The target is a glycosyltransferase family 28 C-terminal domain protein from Bacillota.

Target sequence: MIFVTVGTHEQQFNRLIKEVDRLKGEGFIQDEVFIQTGYSSYIPQYCEWEKIISYEKMNKLIEGSDVIITHGGPATFMGVFAKGKTPIVVPRQKNLESM

Starting nanobody, numbered sequentially along the chain: QVQLVESGGGSVQAGGSLRLSCAASGYTSGILAIAWFRQAPGKGDERVAVIIKIFGIINYADSVKGRFTISQDNAKNTVYLQMNSLKPEDTALYYCASDARLNDDETTTNWGQGTQVTVSS

A model of the two together, with the target as the first chain:
Amino acid sequence: MIFVTVGTHEQQFNRLIKEVDRLKGEGFIQDEVFIQTGYSSYIPQYCEWEKIISYEKMNKLIEGSDVIITHGGPATFMGVFAKGKTPIVVPRQKNLESM
Amino acid sequence: QVQLVESGGGSVQAGGSLRLSCAASGYTSGILAIAWFRQAPGKGDERVAVIIKIFGIINYADSVKGRFTISQDNAKNTVYLQMNSLKPEDTALYYCASDARLNDDETTTNWGQGTQVTVSS
């Protein structure tokens, strides 16, 4: 299982969410994928998603996932490390698509 | 626009090895992922191995784990599939595919034409 979270930051992360969703839809990713979309406006078509998730669900997703991809802040990092896992961190994009 | 050309297919006895190559040309800097797929007659497509370049992730189908290895040479824009301990059930048309960024909002999938692998008992 792959867990993707952009956290709850007000910034838009549509490119990351679109790229993951399209990779799932085209069959490059065949694992189950759950995306926490936060404030991003793109609606995944091929992945399960929620905007905001509870702390309990966050912990279950982290524990149940082989891969964790994040834009998230320090709390997300510490939660992943506390469970003996290392997240893949995607740098934030500074471009016009967030407008 | 990415063009993909496969090579390295052929006939081999069970237990043998082959190395497939997938040479990419064109807009290779936009590639997000490259995968090997295979299709046996009368069966659906199976994703054999994938490199998700944007995340640095490599995954394999359960049927080939421990026998096949995907790798890449970025200087040559080439992805390889090393196939060891080949079985008759590995007989298929093997083809590579890429998903590439076209612009900020669009991606495109490009398919190679494939290379035949035949494994005899």

All structures and binding effects described here are predicted by computation, and none has been measured at the bench.

## Variant 1: A35S, I57A, R101F

What A35S, I57A and R101F do, basically, is sharply reduce predicted binding relative to the template, the best design so far and here the starting nanobody. In the template, A35 in CDR1 packs against target F28, I57 in CDR2 grazes target V67 and I88, and R101 in CDR3 forms a salt bridge with target E19, though near the like-charged R15. The variant cannot be placed reliably, so its contacts are unknown. Losing the salt bridge could be costly, but so could a hydroxyl beside F28.

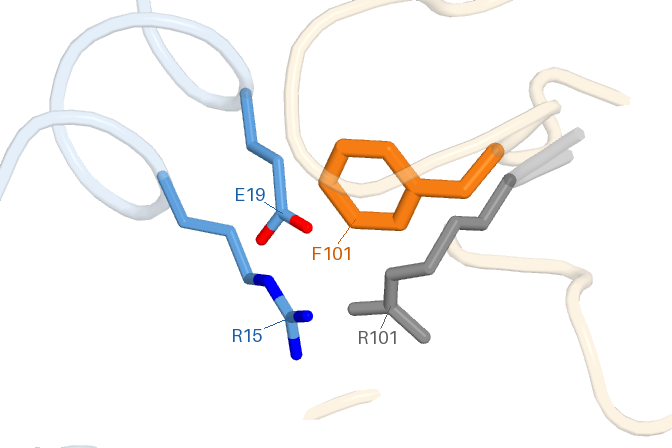
R101F near target R15 and E19, laid onto the template's pose, with the old side chain gray, the new one orange and target residues blue. In every panel, a dashed line is a polar contact in that particular model; only those that persist from model to model count as bonds in the text.

## Variant 2: F55V, R101K, E106D

After F55V, R101K and E106D, predicted affinity is greatly diminished versus the template. No dependable pose emerges. Lysine keeps the charge at 101, and E106 only brushes target R22, so my suspicion falls on F55V. That CDR2 ring lies against target V20 and I69, and valine probably reaches too little of this hydrophobic surface.

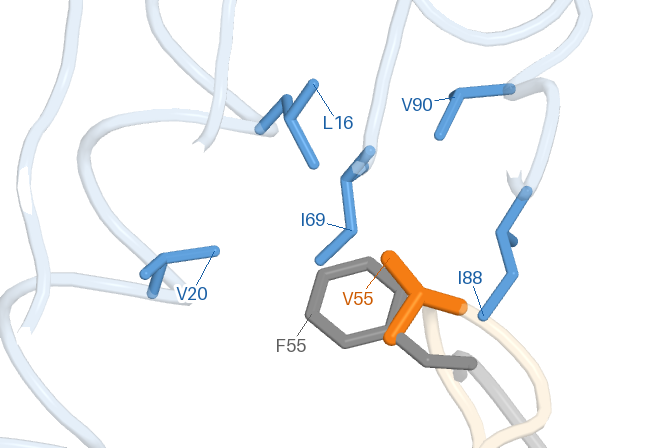
F55V with target L16, V20, I69, I88 and V90.

## Variant 3: L32R, A33I, I54N

With L32R, A33I and I54N in place, modelled binding is far weaker than for the template. The original residues pack on target E19, F28 and L23, respectively. Arginine might in principle pair with E19, but the variant has no convincing pose in which to check. Isoleucine may crowd F28, and asparagine is a poor chemical match for L23.

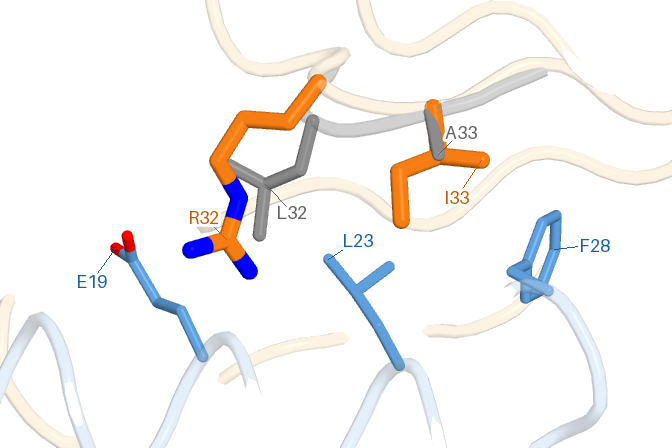
A33I and L32R, laid onto the template's pose, with target E19, L23 and F28.

## Variant 4: A33W, I52V, I57E

This variant carries A33W, I52V and I57E, and its computed affinity falls well below the template's. Its placement is uncertain too. Tryptophan is an enormous replacement for an alanine already touching target F28. In CDR2, valine shortens a side chain that only skims target L23, F28 and I29, while glutamate brings a charge toward V67 and I88. Any of these could contribute.

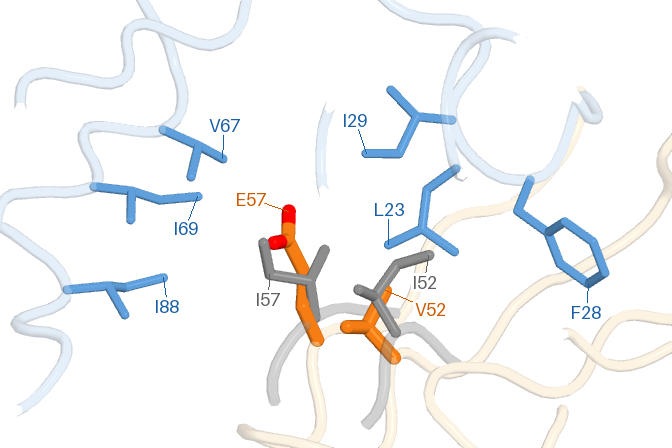
I57E and I52V, laid onto the template's pose, with target L23, F28, I29, V67, I69 and I88.

## Variant 5: T107Y

What T107Y does is boost predicted binding by a large margin. The threonine in CDR3 hardly reaches target R22, whereas the tyrosine packs along K18, E19 and R22 on the target helix and hydrogen-bonds to E19. Those charged residues have long aliphatic stems, which plausibly give a ring a good surface to lie on.

The neighbors adjust as well. Binder D99 gains a salt bridge and T109 a hydrogen bond, both to target R22, while D105 loses its backbone hydrogen bond to that residue. Binder I52 now packs on target I29. With just one mutation, the credit is clear, and this variant becomes the template.

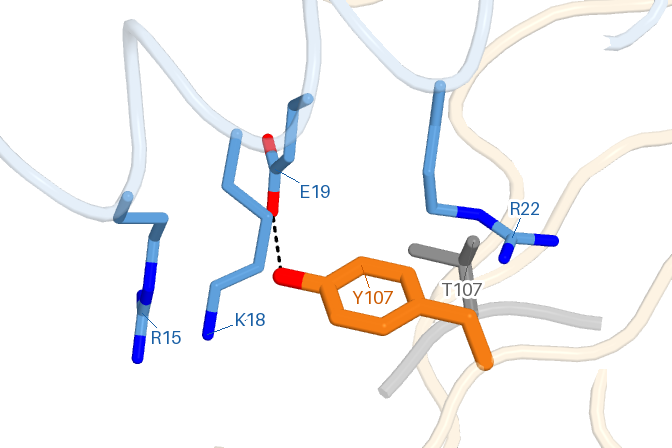
T107Y with target R15, K18, E19 and R22.

## Variant 6: L32I, D99I, T108V

After L32I, D99I and T108V, the template's predicted affinity is essentially retained. I32 packs on target E19 as the leucine did, and position 108 still only grazes R22. At 99 in CDR3, isoleucine gives up the salt bridge to target R22 but packs on R22 and E26 in addition to L23 and F28.

Binder F37, I52 and I54 pick up packing on target F28, L23 and E19, respectively, while Y107 comes away from K18. The added packing may roughly offset the losses. The template is unchanged.

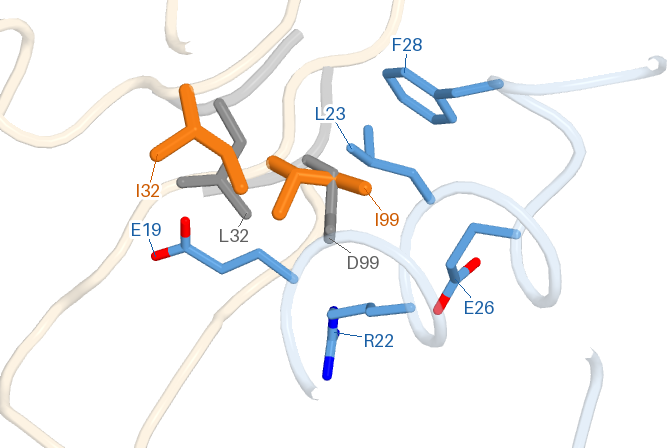
D99I and L32I with target E19, R22, L23, E26 and F28.

## Variant 7: A35V, R101V, Y107E

With A35V, R101V and Y107E in place, binding is expected to be much weaker than for the template. There is no trustworthy pose, but the chemistry looks unfavorable around target E19: the variant removes its salt-bridge partner R101 and swaps the tyrosine that hydrogen-bonds to it for a like charge. Valine at 35 may also crowd target F28.

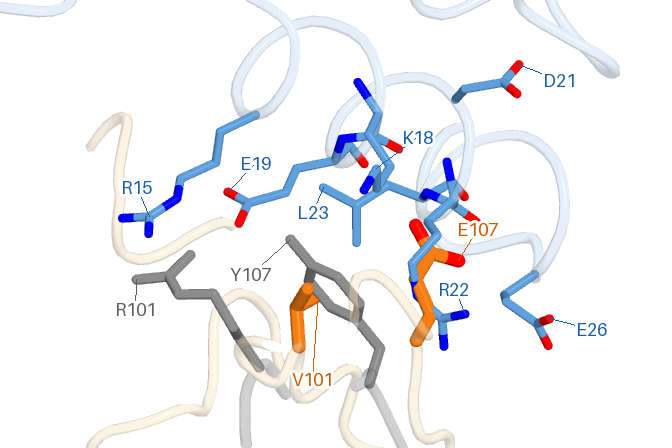
Y107E and R101V, laid onto the template's pose, with target R15, K18, E19, R22 and nearby residues.

## Variant 8: I52F, F55M, T109D

Here the binder has I52F, F55M and T109D, and modelled affinity drops steeply from the template's. In the template, I52 packs on target I29, F55 covers L16, V20, I69 and V90, and T109 hydrogen-bonds to R22. Both CDR2 replacements stay hydrophobic but change shape, and aspartate at 109 could meet target E26 as well as R22. Without a credible pose, I cannot separate these effects.

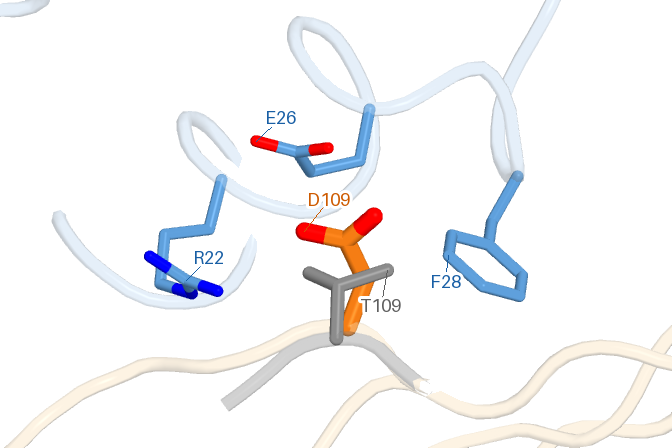
T109D, laid onto the template's pose, with target R22, E26 and F28.

## Variant 9: L32I, D99I, Y107L

What L32I, D99I and Y107L do together is improve predicted binding. I32 keeps the packing on target E19, and I99 again trades the R22 salt bridge for packing across R22, L23, E26 and F28. Leucine at 107 loses the tyrosine's K18 contact and its hydrogen bond to E19, but still packs on E19 and R22 and adds a backbone hydrogen bond to R22. Binder F37 gains packing on target F28, and I54 on E19.

Variant 6 shares the first two mutations and only matches the template, which points toward Y107L, although that variant also carries T108V. Position 107 seems to need nonpolar bulk more than a ring as such. All three mutations go forward into the new template.

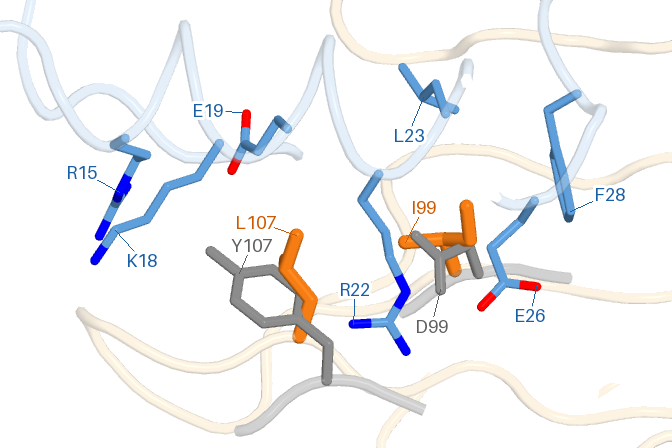
D99I and Y107L with target E19, R22, L23, E26, F28 and nearby residues.

## Variant 10: I32L, I57K, R101N

After I32L, I57K and R101N, computed affinity is far below the template's. Leucine at 32 still packs on target E19. K57 exchanges packing on target I88 for a salt bridge with D31, and N101 loses the E19 salt bridge, scarcely reaching R15 or E19.

The binder shifts. F55 leaves target L16 and V90 and picks up I29, and I54 loses E19. The new salt bridge apparently cannot make up for the lost one and the disturbed CDR2 packing.

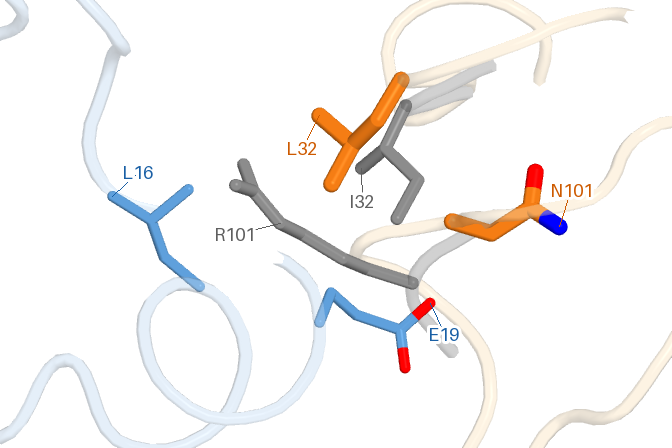
R101N and I32L with target L16 and E19, the old binder laid onto the new pose.

## Variant 11: I32Q, I54L, A97V

With I32Q, I54L and A97V in place, predicted binding is much weaker than for the template. Q32 all but loses contact with target E19, L54 keeps E19 but lets go of M99, and V97 in CDR3 packs on F28 as the alanine did.

There are gains too: binder R101 packs on target E19 and hydrogen-bonds to the R15 backbone, and D105 forms a salt bridge with K18. Poorer nonpolar fit may outweigh them, but the contacts do not explain so large a drop.

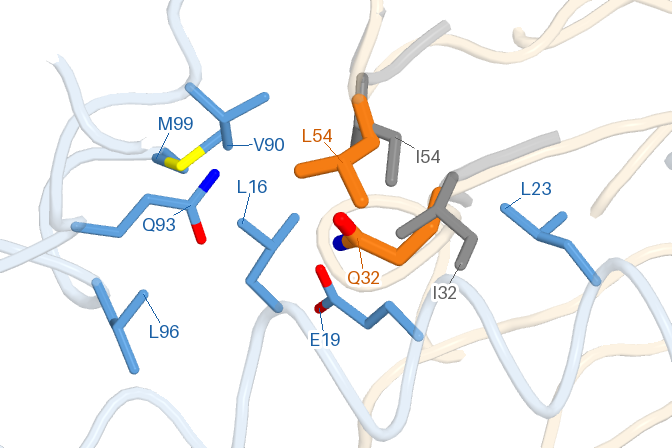
I54L and I32Q with target L16, E19, L23, M99 and nearby residues.

## Variant 12: A33L, I52V, L107I

This variant combines A33L, I52V and L107I, and its expected affinity is greatly decreased relative to the template. It yields no reliable pose, although every side chain stays aliphatic. Leucine adds bulk against target F28, valine may fall short of I29, and isoleucine branches nearer the backbone, where L107 packs on target E19 and R22 and hydrogen-bonds to the latter. Shape probably matters at one or more of these sites.

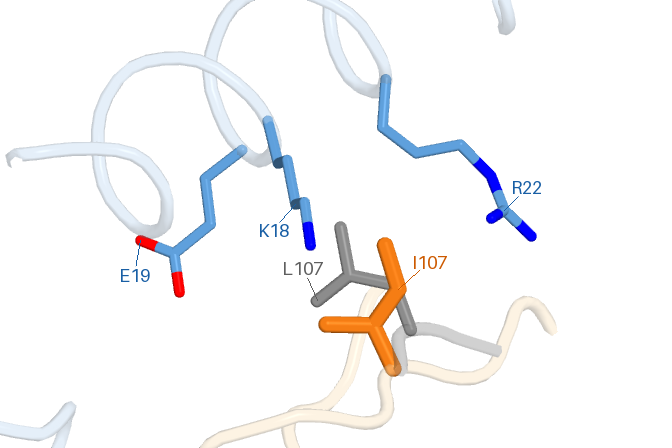
L107I, laid onto the template's pose, with target K18, E19 and R22.

## Variant 13: F55I, D105G, T109E

What F55I, D105G and T109E do is cut predicted binding heavily. The model cannot settle on a placement. The template's F55 spans target L16, V20, I69, I88 and V90, a lot of surface for an isoleucine. T109 hydrogen-bonds to target R22 and E26 and packs on E26, which a glutamate might repel. D105 only brushes target K18, though glycine could loosen CDR3.

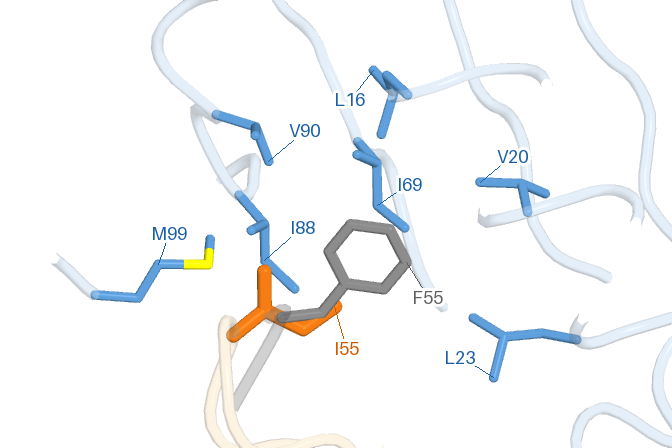
F55I, laid onto the template's pose, with target L16, V20, I69, I88, V90 and nearby residues.

## Variant 14: A33L, K53P, I99K

After A33L, K53P and I99K, modelled affinity is severely diminished versus the template. L33 still packs on target F28, but K99 keeps only F28, losing R22, L23 and E26. Proline at 53 in CDR2 gives up a marginal contact with target M99.

The pose shifts, taking binder A35 and F37 off F28 and I32 off target E19. In exchange, I52 meets target F28, F55 meets E19, and framework R47 hydrogen-bonds to the G27 backbone. This looks like F28 being displaced from its pocket, perhaps by the larger residue at 33.

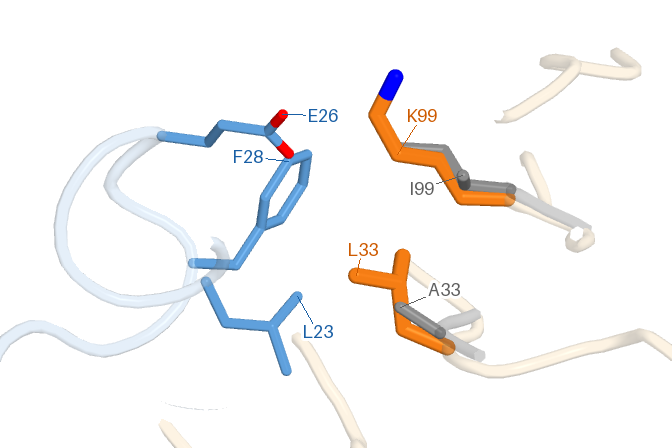
I99K and A33L with target L23, E26 and F28, the old binder laid onto the new pose.

## Variant 15: I58T, I99K, N103S

With I58T, I99K and N103S in place, computed binding is weaker than for the template. Positions 58 and 103 make no persistent target contact before or after, so 99 is the likeliest cause. Here the lysine packs on target L23 and F28 and forms a salt bridge with E26, but no longer packs on R22, whose charge it shares.

Binder F37 and R47 lose their packing on F28, and I54 on E19. New contacts from I32 to target L23, N59 to D31 and the D105 backbone to K18 seem not to compensate.

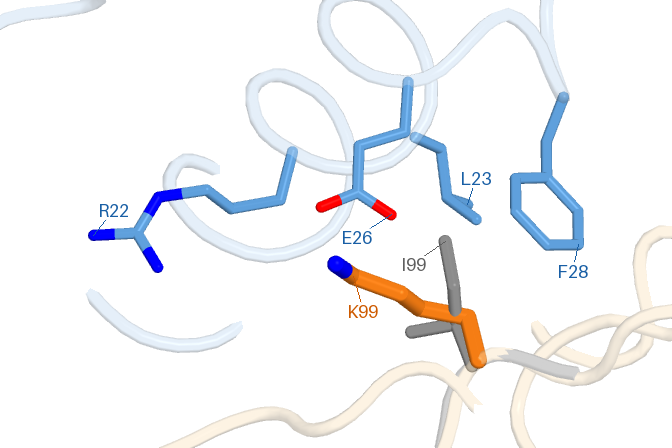
I99K with target R22, L23, E26 and F28.

## Variant 16: S29G, G30F, A33L

The mutations S29G, G30F and A33L all lie in CDR1, and predicted affinity falls far below the template's. No pose is well supported. Positions 29 and 30 have no stable target contact in the template, although moving a glycine could reshape the loop. Leucine at 33 again adds bulk beside target F28. Every enlargement of A33 so far accompanies a large predicted loss, always alongside other mutations.

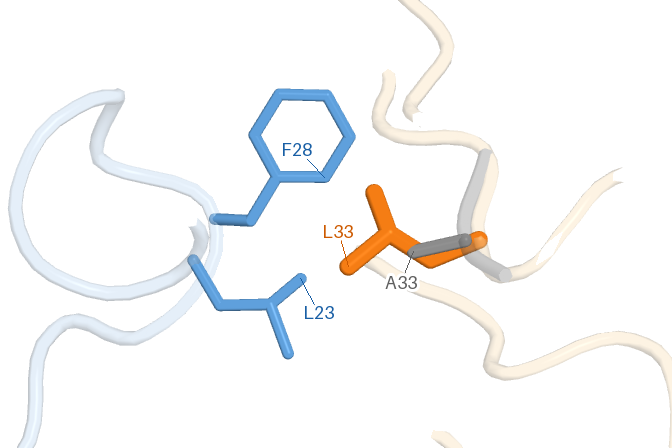
A33L, laid onto the template's pose, with target L23 and F28.

## Variant 17: V50D

What V50D does, on its own, is drastically reduce predicted binding. V50 in CDR2 packs on target F28, and with aspartate there the binder has no reliable placement. The likely reason is that a carboxylate would have to shed its water to sit against the ring, with little in return.

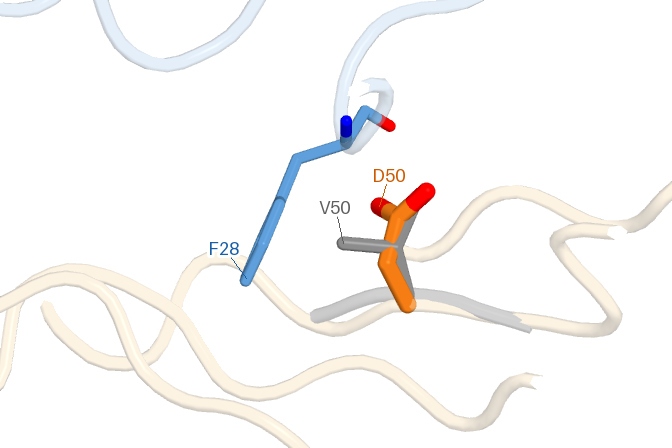
V50D, laid onto the template's pose, with target F28.

## The overall best design

Variant 9 is the best design, differing from the start by L32I, D99I and T107L. Its predicted binding is far better than the starting nanobody's, and its modelled interface is moderately confident.

Final sequence: QVQLVESGGGSVQAGGSLRLSCAASGYTSGIIAIAWFRQAPGKGDERVAVIIKIFGIINYADSVKGRFTISQDNAKNTVYLQMNSLKPEDTALYYCASIARLNDDELTTNWGQGTQVTVSS

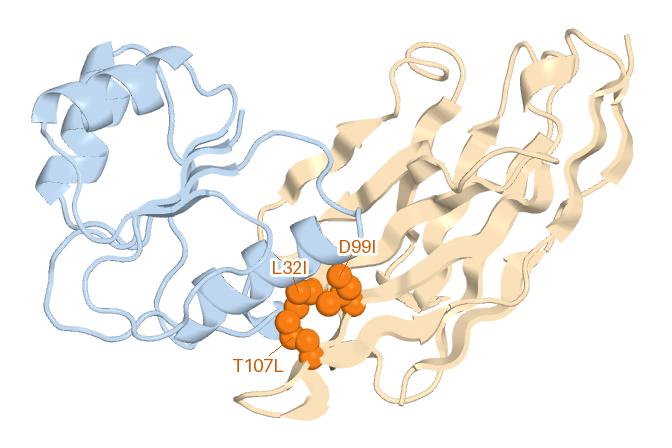
The whole final complex, with the target pale blue, the binder pale orange and the side chains that differ from the start as orange spheres.

## What this target wants

The predictions favor a snug, nonpolar pocket for target F28, lined by binder A33, A35, F37, V50, A97 and I99, with R47 hydrogen-bonding to the F28 backbone. They argue directly against aspartate at 50 and, less directly, against enlarging the alanines.

Along the target helix, they favor a substantial hydrophobic residue at 107, tyrosine or leucine, lying over E19 and R22. Isoleucine at 99 fits, aspartate is tolerated, and lysine appears only in poorer variants. The best design also has aliphatic residues at 32 and 54 against target E19, salt bridges from R101 to E19 and D104 to R15, and T109 bonding to R22 and E26.

On the target's hydrophobic patch of L16, V20, I69, I88 and V90, they favor the ring of F55, supported by I57, with I52 nearby on target I29. Replacing F55 or R101, or putting a charge at 57 or an acid at 109, always comes with a large predicted loss, though never as a lone mutation. Above all, the predictions caution against giving up close nonpolar packing for an extra salt bridge.